# Substitutions in a minibinder against POP5

The target is ribonuclease P/MRP protein subunit POP5 from *Encephalitozoon*.

Target sequence: MVRIKARYIVVKLRFEGNGSMPGREMLGSVIRSRVCTDYGIHVLSMVGSLVVVEYLPHNQVAVVRCDAPACKYVLFTIATIGEVSDLKCSMSVLWVSGILKRAMRRILRYVEKERVRK

Starting binder sequence: GEDEEEIEKIAKKAIKLFKKIAKKAKSPKKKKKIKRPTRNLLSNAKYMDAEDFKELVETMISAAEEFLKKS

Backbone model:
Amino acid sequence: MVRIKARYIVVKLRFEGNGSMPGREMLGSVIRSRVCTDYGIHVLSMVGSLVVVEYLPHNQVAVVRCDAPACKYVLFTIATIGEVSDLKCSMSVLWVSGILKRAMRRILRYVEKERVRK
Amino acid sequence: GEDEEEIEKIAKKAIKLFKKIAKKAKSPKKKKKIKRPTRNLLSNAKYMDAEDFKELVETMISAAEEFLKKS
């Protein structure tokens, strides 16, 4: 029997206001809750392991870890979130990987590319 | 480049597919939600090659179809 594989979703976050962002645990909780709202309570068991494993609020980027079967639902929900804790936001998927190290390399490349442009 | 042209072709097809799925939704809220990913497709694409972008788009389209089936 094959173990359930993880997926690491690299997400760019943009919040309106002073640039302050929710905490790591709140971000994970909101995403999990919105997946259940979008697809019903039957998906709850599939997103129980969802967690924000990396969070760089200054760079407005995060890595969300979920089980592979949940990934498609998490991707759609992330792409359609418009607010977190009454703060308007938008989220963009930058990368999806089955390997955390690759997701982390992608974040570093993203951060460096954005620093050069700005 | 070659990837930029292919990515734009994929994005145009994806926008049409999201709109087609959204037309099947019976609620204005569901229609709007199904179309929301189209707002950022080209922005998403700037960080991946054409093959990865196609896979992401196909995955999101499949997820949108499942969202539509939920009452």

All structures and effects described here are computed, not measured by experiment.

## Round 1: Ser43Glu/Asn44Ser

In binder helix 2, Ser43 has no steady target contact, and Asn44 only grazes target Ser92 and Val93. When modeled, the pair of substitutions appears to enhance binding.

Glu43 forms salt bridges with target Lys12 and Arg14, while Ser44 hydrogen-bonds to the Val93 backbone. Either may help secure the helix against the target's strands. This variant becomes the parent, the design on which further substitutions are made.

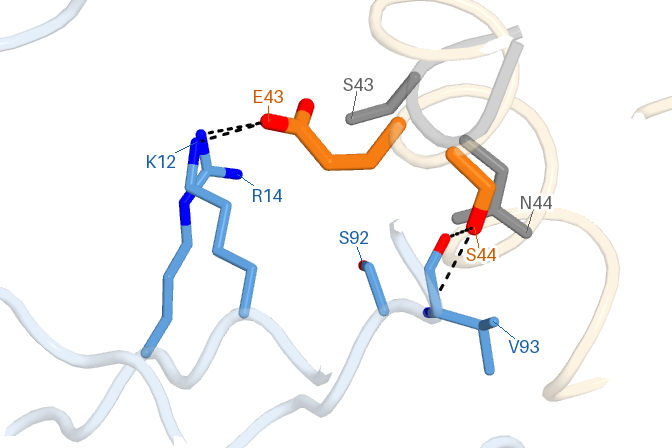
Ser43Glu/Asn44Ser, with old side chains gray, new ones orange, and target Lys12, Arg14, Ser92 and Val93 blue. Throughout, dashed lines are the polar contacts of just the one model drawn; the text follows the consensus of the predictions, so the two can differ.

## Round 2: Val57Gly/Phe67Leu

In helix 3, Val57 makes no steady target contact, while Phe67 rests against target Asp38, Tyr39 and Phe76. The variant is predicted to bind far less tightly than the parent.

Leu67 keeps the aromatic neighbors but loses Asp38. Glycine's flexibility may also destabilize the helix. Neither substitution is kept.

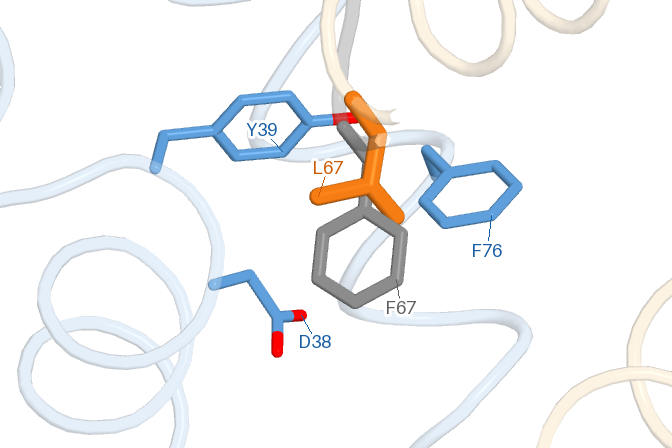
Phe67Leu beside target Asp38, Tyr39 and Phe76.

## Round 3: Tyr47His/Phe67Gln

Tyr47, in helix 2, lies against target Leu94 and Tyr110 and hydrogen-bonds to Glu114 and, through its backbone, Arg106. Phe67 meets target Asp38, Tyr39 and Phe76. The predicted verdict is an impaired binder.

His47 keeps the packing but loses both hydrogen bonds, and Gln67 leaves Phe76. These losses may explain the decline, and the parent stands.

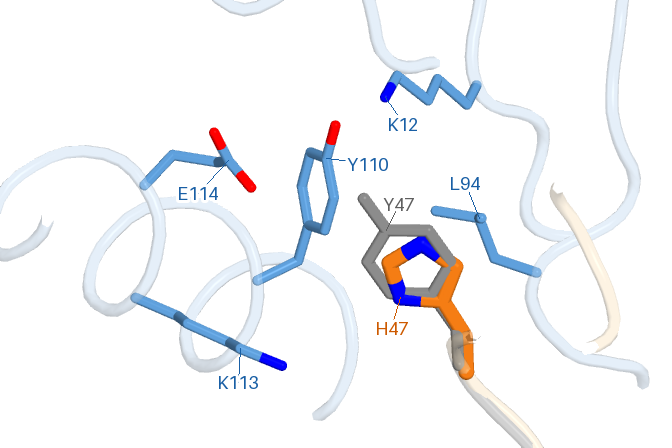
Tyr47His near target Leu94, Tyr110 and Glu114.

## Round 4: Arg36Gln/Asn40Arg/Tyr47Arg/Ser62Asp

Arg36 and Asn40, in helix 2, hydrogen-bond to the target backbone, Tyr47 to target Glu114, and Ser62, in helix 3, to target Lys72. With these substitutions, the binder is expected to track the parent closely.

Gln36 loses its backbone partners, while Arg40 bonds to target Ala79 and Ile81. New salt bridges, from Arg47 to Glu114 and Asp62 to Lys72, may offset the losses. The parent is retained.

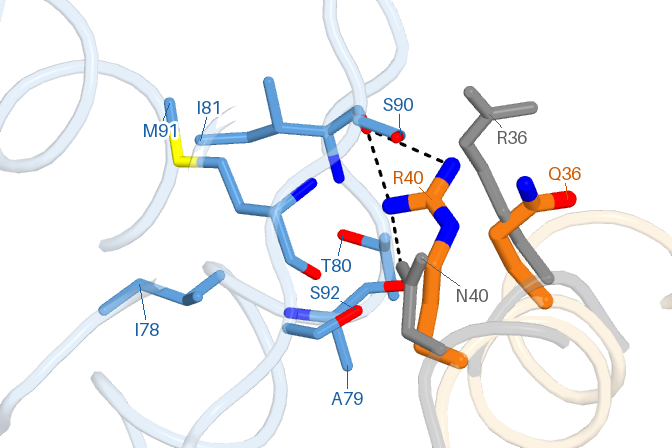
Arg36Gln/Asn40Arg near target Ala79, Thr80, Ile81 and Met91.

## Round 5: Ala64Tyr/Lys70Leu

In helix 3, Ala64 touches target Phe76, and Lys70 brushes target His42. The modeled substitutions appear to leave binding unaffected.

Tyr64 still meets Phe76, and Leu70 settles against target Tyr39 and His42. Extra hydrophobic bulk here seems to add little and is not kept.

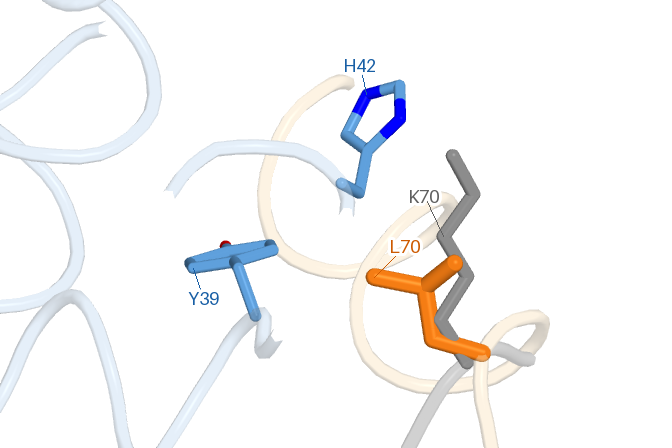
Lys70Leu beside target Tyr39 and His42.

## Round 6: Tyr47His/Ala63Val

Tyr47 bonds to target Glu114. Ala63, in helix 3, sits against target Lys72 and Phe76, its backbone hydrogen-bonded to Tyr39. The computed complex is far weaker than the parent's.

The Glu114 and Tyr39 bonds disappear, as does the bond from binder Ser62 to Lys72. Valine, branched close to the backbone, may fit poorly here, although its effect is not isolated. Both are discarded.

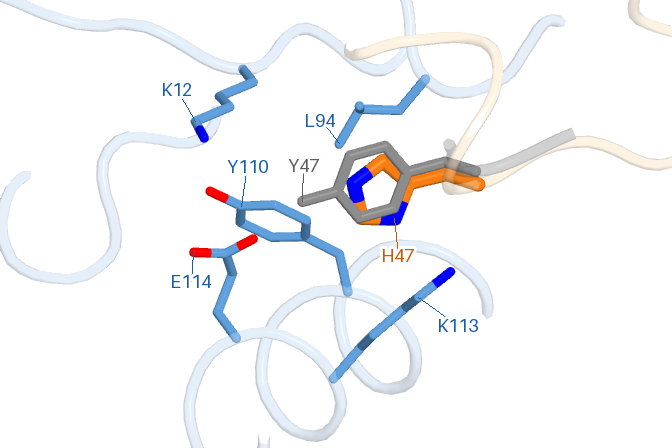
Tyr47His with target Leu94, Tyr110 and Glu114.

## Round 7: Thr59Val/Lys70Ile

In helix 3, Thr59 leans on target Lys72, and Lys70 scarcely reaches target His42. The prediction is an equivalent binder.

Val59 preserves the Lys72 contact, suggesting that the threonine hydroxyl is dispensable, and Ile70 meets target Tyr39. The parent is unchanged.

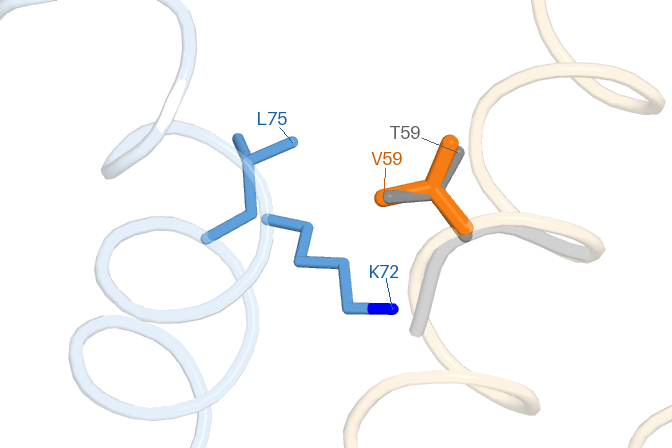
Thr59Val beside target Lys72 and Leu75.

## Round 8: Pro37Val/Tyr47His/Leu56Tyr/Phe67Gln

Pro37, in helix 2, contacts target Phe76, Ala79 and Thr80, and Leu56, in helix 3, contacts target Leu75 and Val93. Tyr47 and Phe67 start as in round 3. With all four substitutions, the binder is predicted to outbind the parent.

Val37 and Tyr56 keep the same partners. His47 retains the backbone bond to target Arg106, and Gln67 bonds to the backbone of target Asp38. Since Tyr47His/Phe67Gln alone was unfavorable, the difference lies with position 37, position 56 or both. Removing proline may relax the helix, and tyrosine may fill more space. This variant becomes the parent.

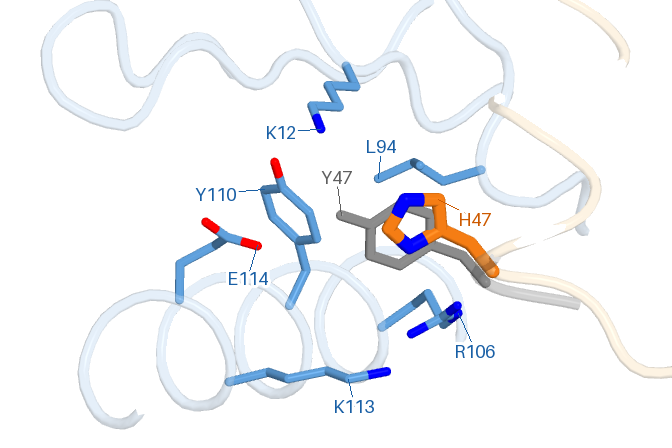
Tyr47His among target Leu94, Arg106 and Tyr110.

## Round 9: Val37His/Asn40Phe/Thr59Trp/Glu66Ile

Val37 touches target Phe76, Ala79 and Thr80, and Asn40 hydrogen-bonds to target Ala79, Met91 and Ser92. Thr59 and Glu66 both engage target Lys72. In the model, the substitutions greatly impair binding.

His37 keeps only Ala79, Phe40 cannot replace asparagine's hydrogen bonds, and Ile66 loses the Lys72 salt bridge. These losses probably outweigh the new contact of Trp59 with target Leu75. None is kept.

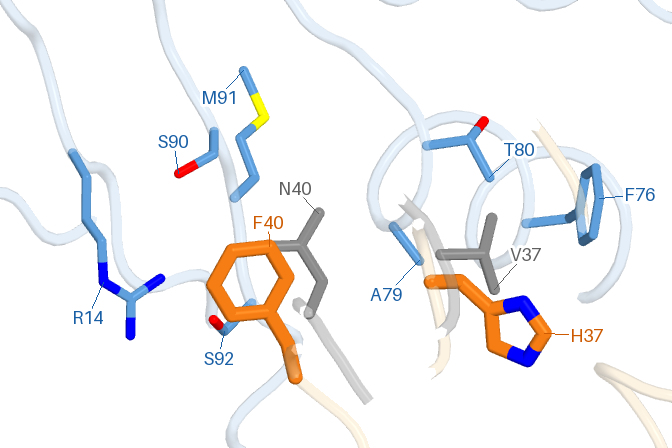
Val37His/Asn40Phe near target Arg14, Phe76, Ala79 and Ser90.

## Round 10: Lys69Ala/Ser71Glu

At the binder's C-terminal end, neither Lys69 nor Ser71 steadily touches the target. The variant is predicted to bind about as tightly as the parent.

The new residues also lack steady partners, which probably explains the result. The parent stays.

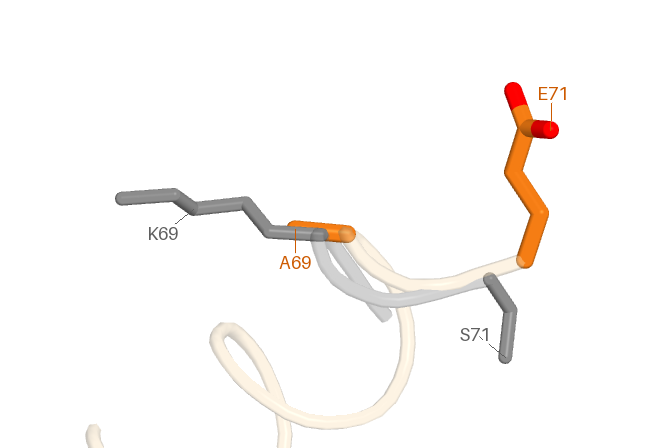
Lys69Ala/Ser71Glu, with no target residue close enough to draw.

## Round 11: Glu8Arg/Lys33Leu/Asp52Glu/Gln67Leu

Glu8, in helix 1, has no steady target partner. Lys33, in helix 2, pairs with target Asp38 but lies near target Arg34. Asp52 and Gln67, in helix 3, hydrogen-bond to target Trp95 and Asp38, respectively. The computed verdict is an equivalent binder.

Leu33 sheds both attraction and repulsion, Leu67 loses the hydrogen bond, and Glu52 forms a salt bridge with target Arg106. Gains and losses may cancel. The parent is retained.

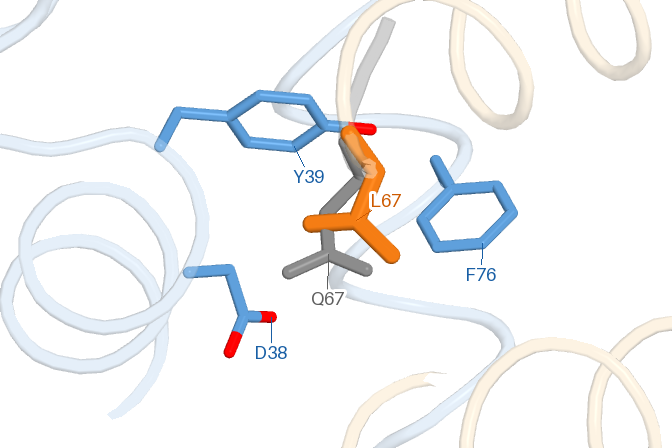
Gln67Leu beside target Asp38, Tyr39 and Phe76.

## Round 12: Val37Ala/Ser44Ala/His47Tyr/Gln67Phe

Val37 and Gln67 both touch target Phe76, Ser44 bonds to target Val93, and His47 rests on target Leu94 and Tyr110. With these substitutions, the binder is expected to match the parent.

Positions 44 and 67 lose their hydrogen bonds, while Ala37 gains a backbone bond to target Ala79. Both restored aromatic rings preserve the packing, which may be enough. The parent stands.

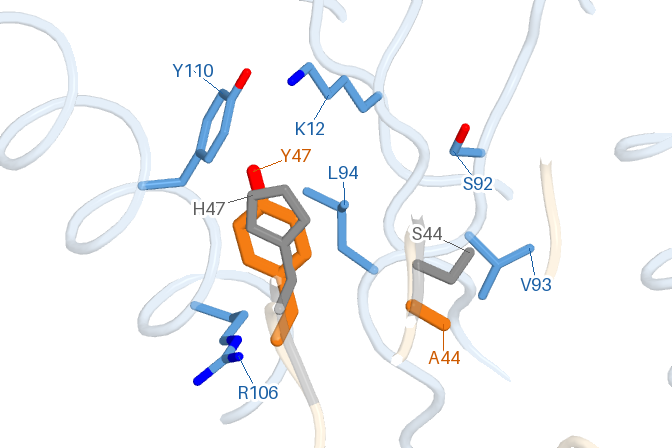
Ser44Ala/His47Tyr near target Val93, Leu94 and Tyr110.

## Round 13: Ser27Thr/Ser44Ala/His47Asn/Tyr56Leu

Ser27, in a loop, has no steady target contact. Ser44 and Tyr56 engage target Val93, and His47 meets target Leu94, Arg106 and Tyr110. As modeled, the set appears to impair binding severely.

Asn47 only skims the target, Ala44 loses the hydrogen bond, and Leu56 misses Val93. Ser44Ala was tolerated in round 12, so the lost rings are likelier causes. All four are discarded.

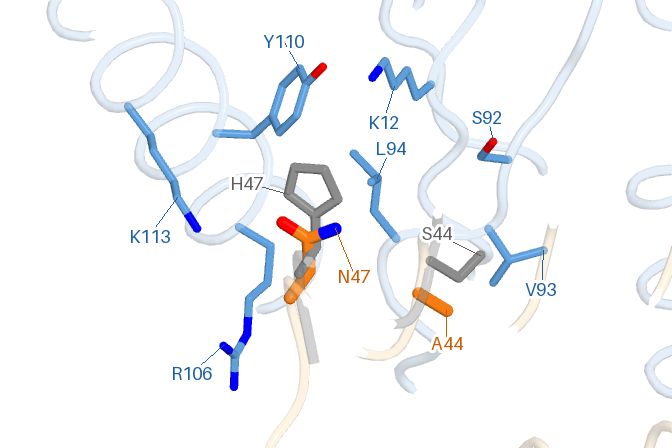
Ser44Ala/His47Asn near target Val93, Leu94, Arg106 and Tyr110.

## Round 14: Lys33Thr/His47Ile

Lys33 forms a salt bridge with target Asp38, and the His47 backbone bonds to target Arg106. The predicted complex is much weaker than the parent's.

Both interactions vanish, although Ile47 touches target Leu94, Trp95 and Tyr110. Losing the salt bridge was tolerated in round 11, which suggests that isoleucine replaces the ring poorly. The parent stays.

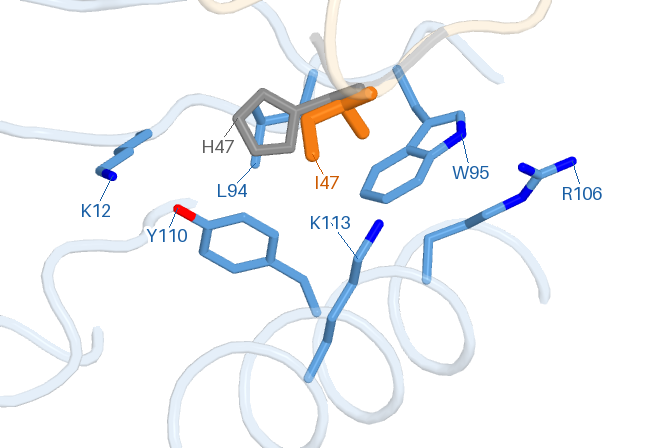
His47Ile among target Leu94, Trp95, Arg106 and Tyr110.

## Round 15: Met48Gly/Gln67Leu

Met48, in the loop after helix 2, lies against target Val93, and Gln67 bonds to target Asp38. The predicted verdict is an impaired binder.

Gly48 gives up the Val93 contact, and Leu67 packs without a hydrogen bond. Leu67 was tolerated in round 11, so removing methionine is the likelier cost. Neither is kept.

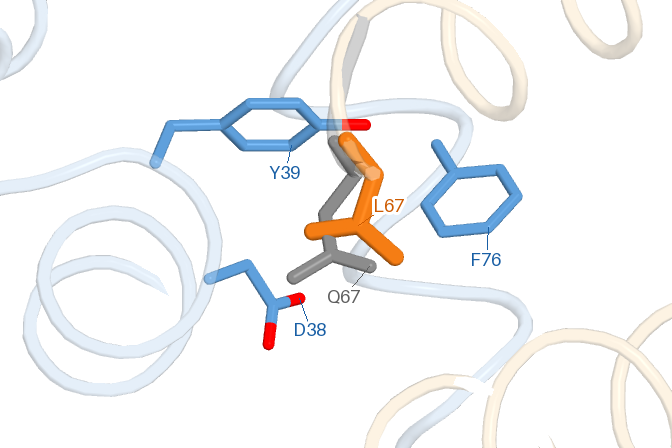
Gln67Leu with target Asp38, Tyr39 and Phe76.

## Round 16: Asp52Glu/Gln67Trp

Asp52 hydrogen-bonds to target Trp95, while Gln67 contacts target Asp38, Tyr39 and Phe76. With this pair included, the binder is predicted to outbind the parent.

The longer Glu52 reaches target Arg106 to form a salt bridge. Trp67 keeps glutamine's neighbors, and its broad ring may cover the aromatic patch better. Either substitution could contribute, and both enter the new parent.

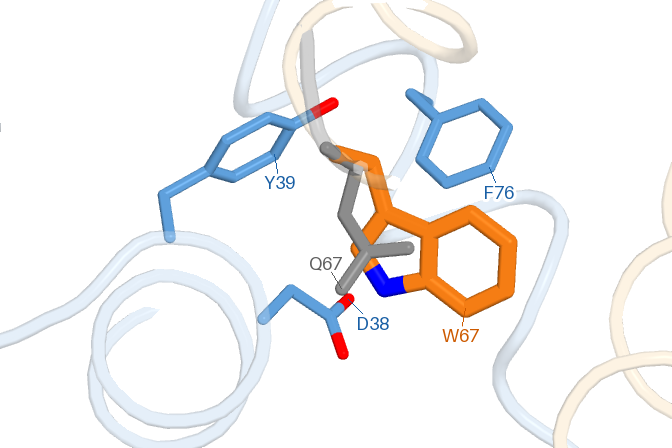
Gln67Trp beside target Asp38, Tyr39 and Phe76.

## Round 17: Met60Gln/Ala63Gln

In helix 3, Met60 touches target Leu75 and Phe76, and Ala63 meets target Tyr39, Lys72 and Phe76. The modeled pair appears to leave binding unaffected.

Gln60 hydrogen-bonds to the target backbone and Gln63 to Tyr39, but binder Ser62 and Glu66 lose their polar links to Lys72. The exchange seems even, and the parent is retained.

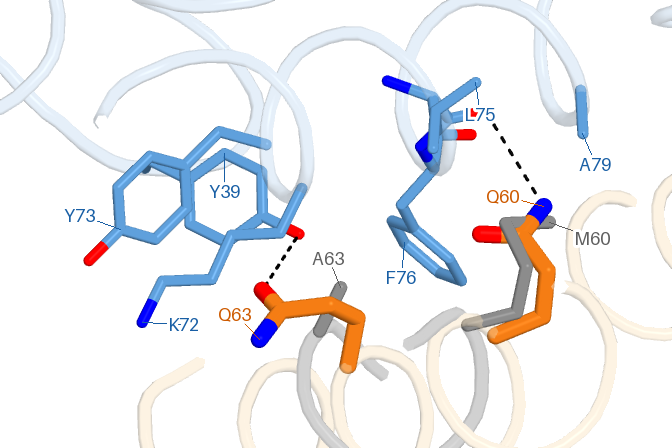
Met60Gln/Ala63Gln near target Tyr39, Lys72, Leu75 and Phe76.

## The final design and what the target favors

The best design is the round 16 variant, predicted to bind far better than the starting binder. It carries Pro37Val/Ser43Glu/Asn44Ser/Tyr47His/Asp52Glu/Leu56Tyr/Phe67Trp.

Final sequence: GEDEEEIEKIAKKAIKLFKKIAKKAKSPKKKKKIKRVTRNLLESAKHMDAEEFKEYVETMISAAEEWLKKS

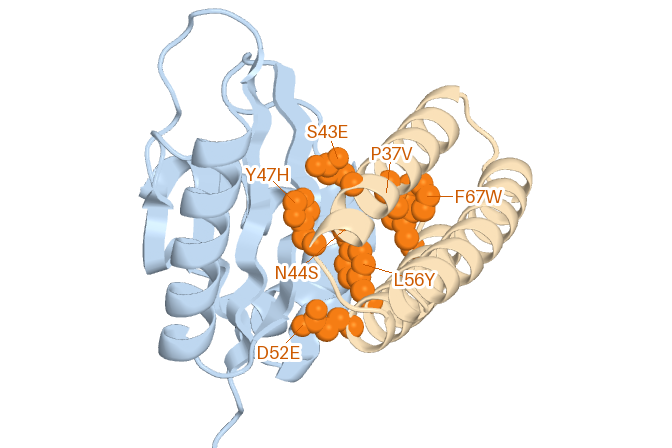
The final complex, with the target pale blue, the binder pale orange and substituted side chains as orange spheres.

The predictions favor a binder that covers two largely hydrophobic patches. Around target Tyr39 and Phe76, they favor a compact residue at binder position 37 and a large aromatic at 67. Around target Leu75, Val93, Leu94 and Tyr110, they favor histidine or tyrosine at 47, methionine at 48 and tyrosine at 56.

Polar contacts complete the modeled interface. Binder Asn40 and Ser44 hydrogen-bond to the target backbone, while glutamates at 43, 52 and 66 pair with target Arg14, Arg106 and Lys72, respectively.

The predictions disfavor combinations containing glycine at 48 or 57, asparagine or isoleucine at 47, valine at 63, or bulky aromatic rings at 37 and 40. Because every round combines substitutions, these preferences for individual positions remain inferences.